Q: The target is the arginine repressor from Oscillospiraceae: MKAKRHAKILELIGQYAVNTQEELLGLLQKEGFEVTQATISRDIKELRLVKSMSSDGTYRYSVPHRGTDNKATDFNYSVIISEALREVDYAMNMVCVTCYKGLAQAACAAFDEMHWNGFVGSLAGEDTFFILMRNEQCAKDLCQELKKYISR

The starting minibinder is: SRAEDYREAENLFGFFLFDFRRLLESPAGAAVTEADARRLFDRFIDENAPDLREYMEEFYPVALHMFRRLQQ

This is the structural model for those sequences.
């Protein structure tokens, strides 16, 4: 029941510019769901729905984004990384990430949430952060992957 | 905890950053000013996570960097 309701919520906010919980409730009732405002409020929190400005200028509940990864959370962190990263290189088992001025702390924090295989630890300054990897191959592989975020 | 709040704030900020990029890349984006960017960010925090504002504010420099890049 909850899974079916959650799937319908995601469908409805993708189809309609839903701005309020009352609007969402009305749409769900039309679909045959008998739910309360309290239930809808909990569903919004559980689905991690947010209101944001869409490209057409309307403010509405947004469908969680899916990147090339299967996790919406990884996608959000990857957006931050793609804006912050300027240059990536490696030496031995260390990856050196150079960021735009003052953005290394944000980039490093986002990187830490992505849980890369072979990751040991990281340390950020203002403009640069370092990533310690288990071995050189892991560092080389990570460097190659991080370079994909560097475009434009 | 503070660590959990920081992670949630950064996750929400990434969400904001993606939607803001799409707005800036749209036809309406040409009219967006730096003051508009601030208002949109404040509205996003007020609507979605007012209790996380102090953490969200630490990430705003990323949004400004992106805004200036796309408006050049």

All structures and binding changes here are computed predictions, not measurements.

What does M66A, in the binder's helix 4, do?

A: Predicted affinity is higher, and this becomes the working design. Methionine rests against target E83; alanine keeps that contact and adds a backbone hydrogen bond. Binder V62 also reaches E83, binder H65 bonds to its side chain instead of its backbone, and binder R21 bonds to target S82. The smaller residue may let the helix settle closer.

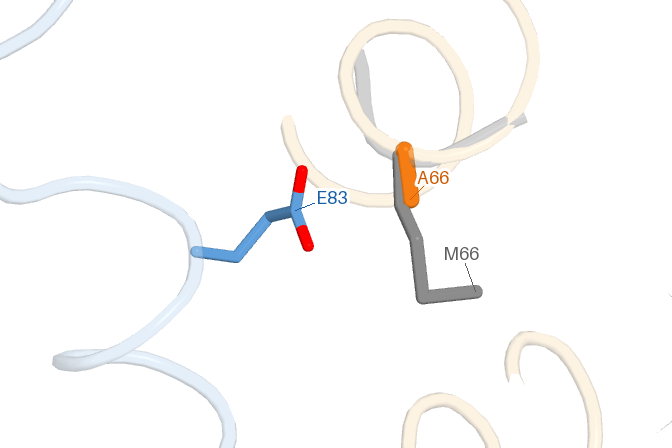
M66A beside target E83, with the old side chain gray, the new one orange and target residues blue. Here and below, any dashes link polar atoms that lie close in one sampled model; the text follows the consensus of the predictions, so the two can differ.

Q: What about L12A in helix 1?

A: Computed binding is about the same, so leucine stays. Its glancing contact with target V50 disappears and neighboring contacts rearrange, suggesting that it contributes little here.

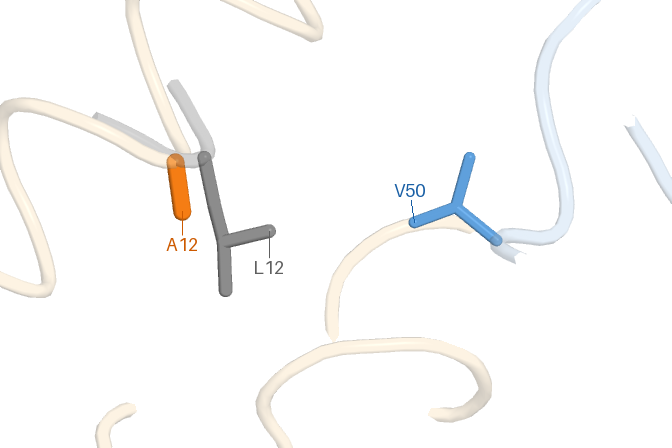
L12A with target V50.

Q: And A66F in helix 4?

A: The modelled interaction gets much weaker, and alanine stays. No reliable bound arrangement emerges, so the new contacts are unknown. The ring plausibly cannot fit where alanine meets target E83.

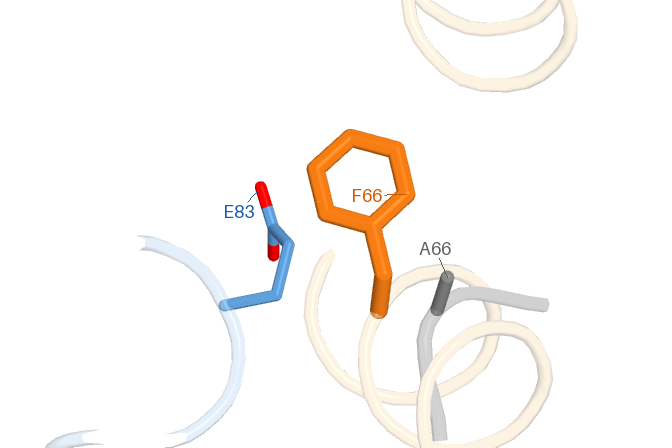
A66F with target E83.

Q: How does F18L in helix 1 fare?

A: Computed binding goes down, so the swap is dropped. Phenylalanine spans target F75 and V79, whereas leucine reaches only F75. Binder R7 also loses its salt bridge to target E113. The broad ring seems better suited to covering this hydrophobic patch.

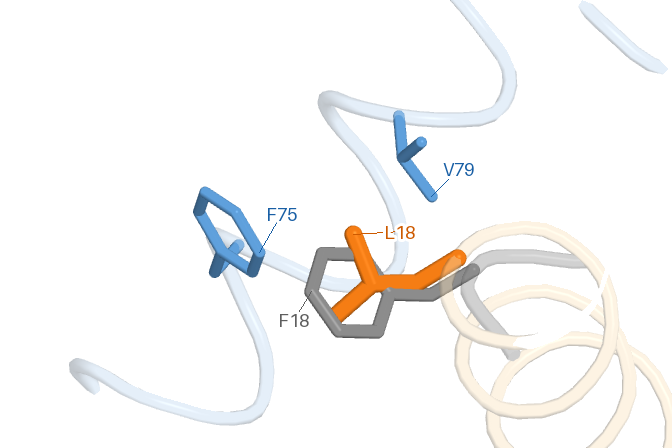
F18L with target F75 and V79.

Q: What happens with N11F, in the same helix?

A: The swap is computed to be favorable and joins M66A in the working design. Asparagine touches target N76 and Y77 and hydrogen-bonds to N76. Phenylalanine gives up the side-chain bond but keeps the backbone one, touches both residues, and extends to target R48 and T73. The wider packing probably outweighs the lost polar contact.

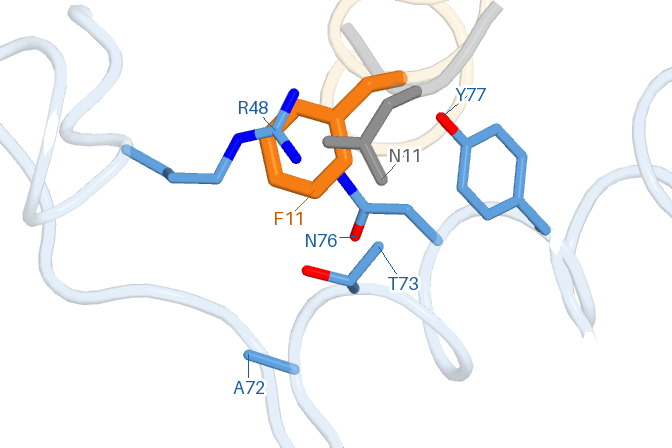
N11F with target R48, T73, N76 and Y77.

Q: And R21H, farther along helix 1?

A: Predicted affinity is essentially unchanged, and arginine is retained. It makes a salt bridge with target E83 and hydrogen bonds to target S82 and the V79 backbone. Histidine instead lies against E83 and hydrogen-bonds to it, which may be enough to compensate.

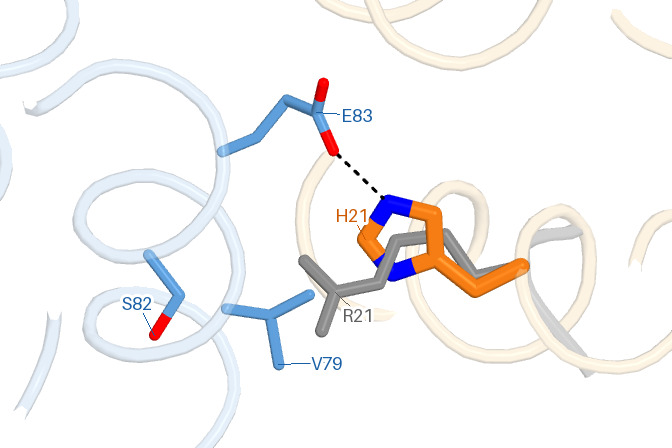
R21H with target V79, S82 and E83.

Q: What does D19N in helix 1 do?

A: The modelled interaction gets weaker, so aspartate remains. In the working design it hydrogen-bonds to target H65, while asparagine only grazes target S52 and M53. The two side chains are similar in size, so the negatively charged carboxylate may simply be the better partner for that histidine.

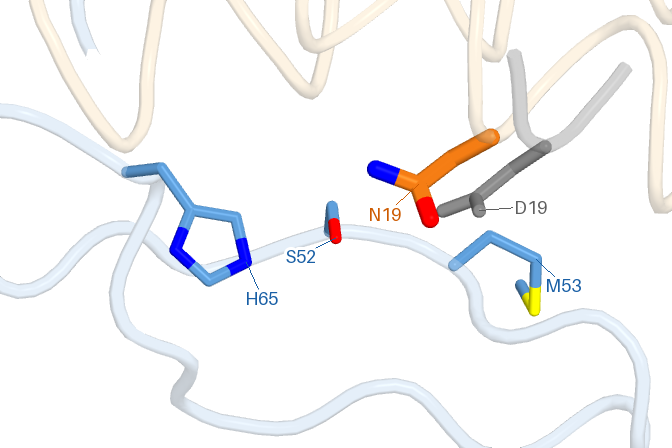
D19N with target S52, M53 and H65.

Q: How about F15Q, also in helix 1?

A: Computed binding holds roughly level, and the candidate is not adopted. Phenylalanine lies against target V50, P64 and H65. Glutamine loses P64 but keeps the other two and hydrogen-bonds to the histidine, perhaps offsetting the lost ring.

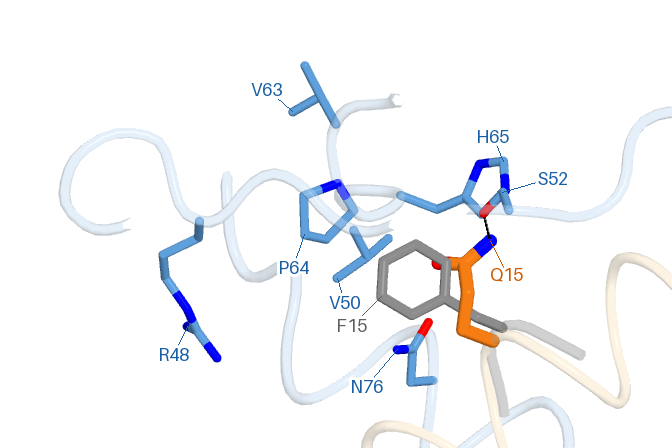
F15Q with target V50, P64 and H65.

Q: What comes of F13Y/F59Y, in helices 1 and 4?

A: Predicted affinity is far lower, and both phenylalanines stay. Binder residue 13 still touches target I80, while residue 59 keeps target A106 and adds I80. However, binder E10 loses its contacts with target I80 and A110 and sits near the like-charged target E113. The added hydroxyls may disturb a largely nonpolar patch, though neither swap can be blamed individually.

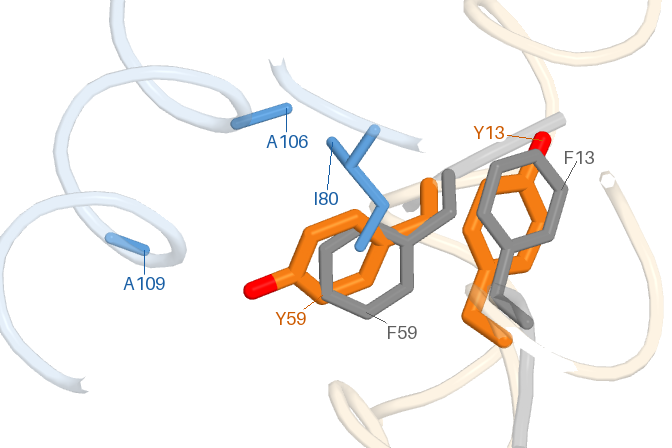
F13Y/F59Y with target I80, A106 and A109.

Q: And A66Y in helix 4?

A: It is computed to be strongly unfavorable and is discarded. Alanine sits against target E83, but with tyrosine the binder cannot be placed with confidence. Together with the phenylalanine result, this suggests too little room for an aromatic ring.

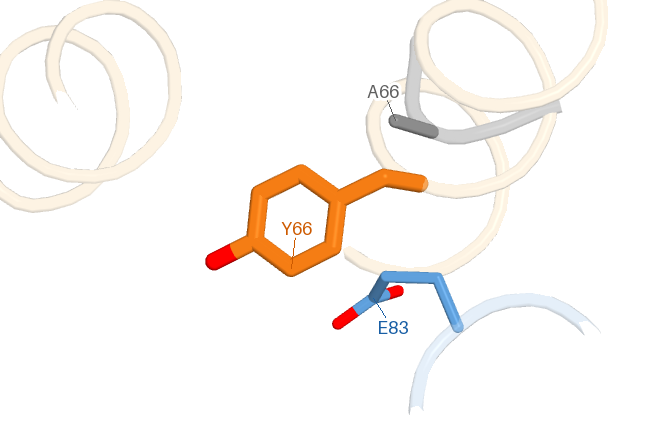
A66Y with target E83.

Q: What about F15I in helix 1?

A: The modelled interaction is about as strong as before, so phenylalanine stays. Isoleucine keeps target V50 and P64 but loses target H65, while binder E8 gains a salt bridge to target R66. Since glutamine is also tolerated, this position appears not to need a ring.

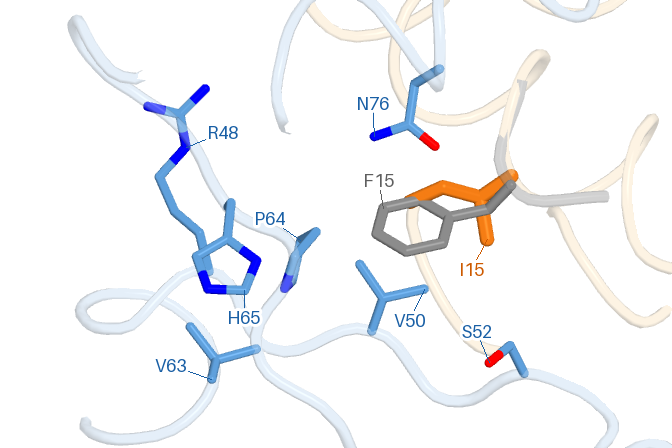
F15I with target V50, P64 and H65.

Q: How does the helix 1 pair E8W/D19L fare?

A: Computed binding goes down, and neither swap is kept. Tryptophan replaces a salt bridge to target R48 with packing against target K45 and R48. Leucine loses the hydrogen bond to target H65 and merely brushes target S52. Either lost polar contact could matter; the earlier D19N result makes position 19 a plausible contributor.

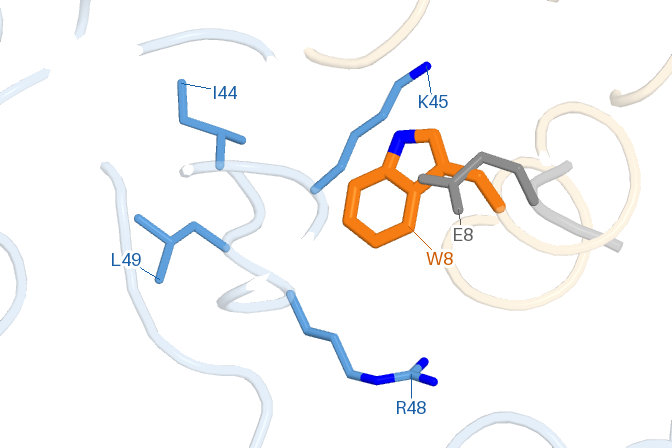
E8W with target K45 and R48.

Q: What happens with G14T in helix 1?

A: Predicted affinity is lower, so glycine remains. It makes only light contact with target N76, V79 and I80. Threonine presses against target N76, Y77 and I80, but the backbone hydrogen bonds from binder R7 to Y77 and binder F11 to N76 disappear. A side chain here may prop the helix away from the target.

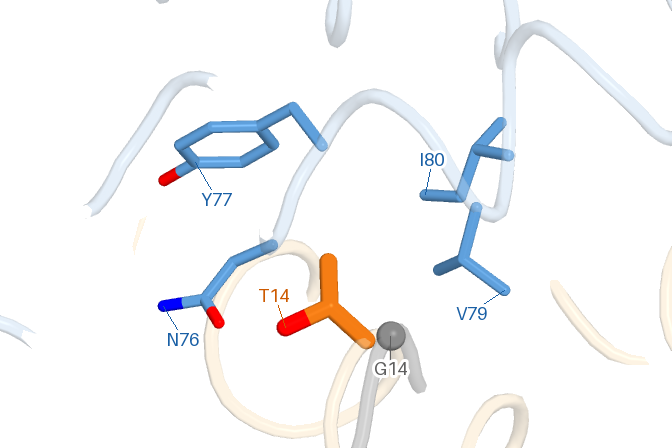
G14T with target N76, Y77, V79 and I80.

Q: And L12M/G14Y, in the same helix?

A: The modelled interaction gets far weaker, and the candidate is dropped. The original residues lightly touch target V50 and the surface around target N76, but the new ones have no trustworthy placement. Crowding by tyrosine would agree with the G14T result, although the pair does not isolate it.

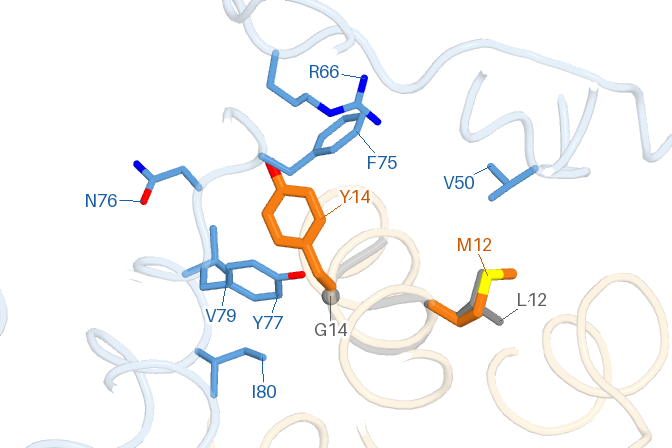
L12M/G14Y with target V50, N76, V79 and I80.

Q: What does A66M, restoring the starting residue in helix 4, do?

A: The reversal is computed to be unfavorable, so alanine stays. Methionine still touches target E83 but lacks the backbone hydrogen bond. Binder R21 loses its bond to target S82, and binder R7 loses its bonds to target Y77 and E113. All three larger residues at position 66 trail alanine, which points to a size limit.

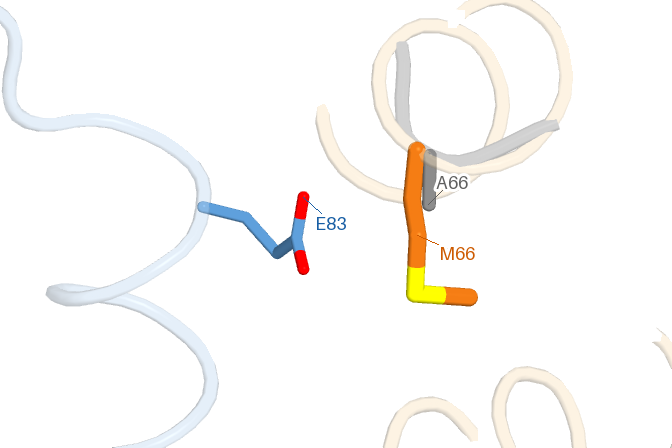
A66M with target E83.

Q: How about Y6K/E10L, early in helix 1?

A: Computed binding goes up, and both swaps enter the working design. Tyrosine rests on target A109, which lysine only skims. Leucine keeps glutamate's contacts with target Y77, A109 and A110, but loses target I80 and the hydrogen bond to the A110 backbone. These losses do not explain the gain. Removing a negative charge from a nonpolar patch near target E113 may help, but neither swap is tested alone.

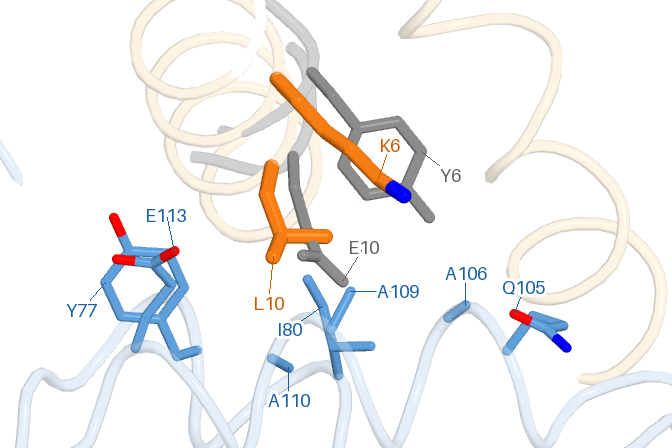
Y6K/E10L with target Y77, I80, A109, A110 and E113.

Q: And F44I in helix 3?

A: Predicted affinity hardly moves, and phenylalanine is retained. Both side chains contact target V50, so a smaller hydrophobic residue seems able to do the same job.

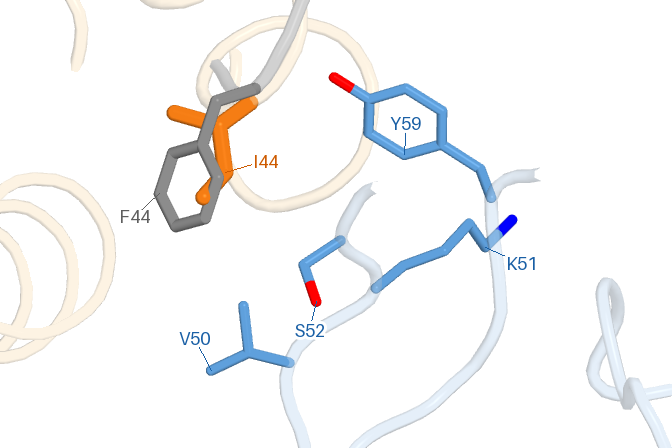
F44I with target V50, K51, S52 and Y59.

Q: What does L40K in helix 3 do?

A: Computed binding goes down, so leucine stays. Both residues touch target M53, and lysine adds a backbone hydrogen bond to target Y59. In helix 1, however, binder F11, L12 and F15 lose contact with target R48, V50 and H65, respectively. The binder may shift toward its new contacts at the expense of more useful packing.

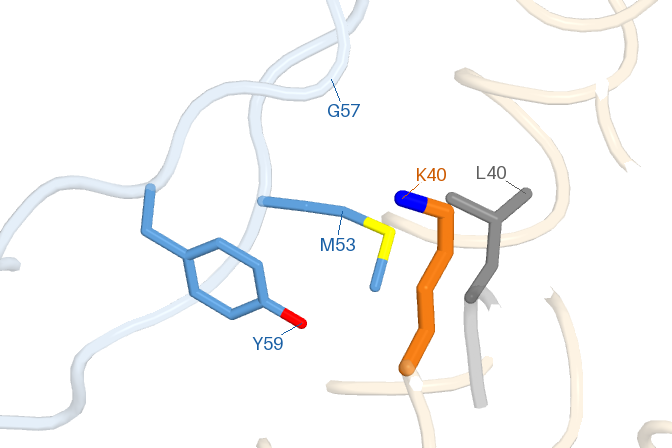
L40K with target M53, G57 and Y59.

Q: Which design comes out best overall?

A: The one carrying Y6K/E10L/N11F/M66A. Its predicted affinity is far higher than the starting design's, and its interface is modelled with confidence.

Its sequence is: SRAEDKREALFLFGFFLFDFRRLLESPAGAAVTEADARRLFDRFIDENAPDLREYMEEFYPVALHAFRRLQQ

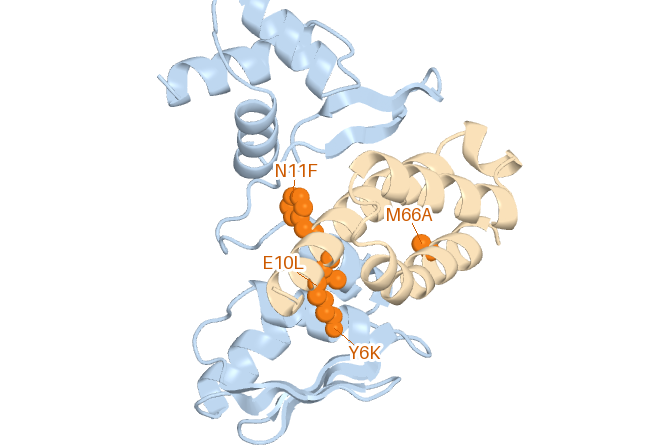
The whole final complex, with the target pale blue, the binder pale orange and the side chains that differ from the start as orange spheres.

Q: What does this target want from a binder?

A: The predictions favor a largely hydrophobic face on helix 1. Binder L10 meets target Y77, A109 and A110, though its benefit is seen only together with K6. Binder F13 and L17 cover target I80. Aromatic rings are preferred at position 11, against target R48, N76 and Y77, and at 18, across target F75 and V79.

Polar contacts surround that face. Aspartate is favored at binder position 19, facing target H65, while binder R7, E8 and E47 pair with target E113, R48 and K51, respectively. Target E83 gathers binder R21, H65 and R69, with a small alanine favored beside it at 66. In helix 3, leucine is preferred to lysine at 40, against target M53.

There is latitude for alanine at binder position 12, glutamine or isoleucine at 15, histidine at 21 and isoleucine at 44. The predictions disfavor bulk in place of G14 or A66, replacing D19 with asparagine, and the pairs E8W/D19L and F13Y/F59Y. Added contacts appear to help most when the binder can still sit close to the target.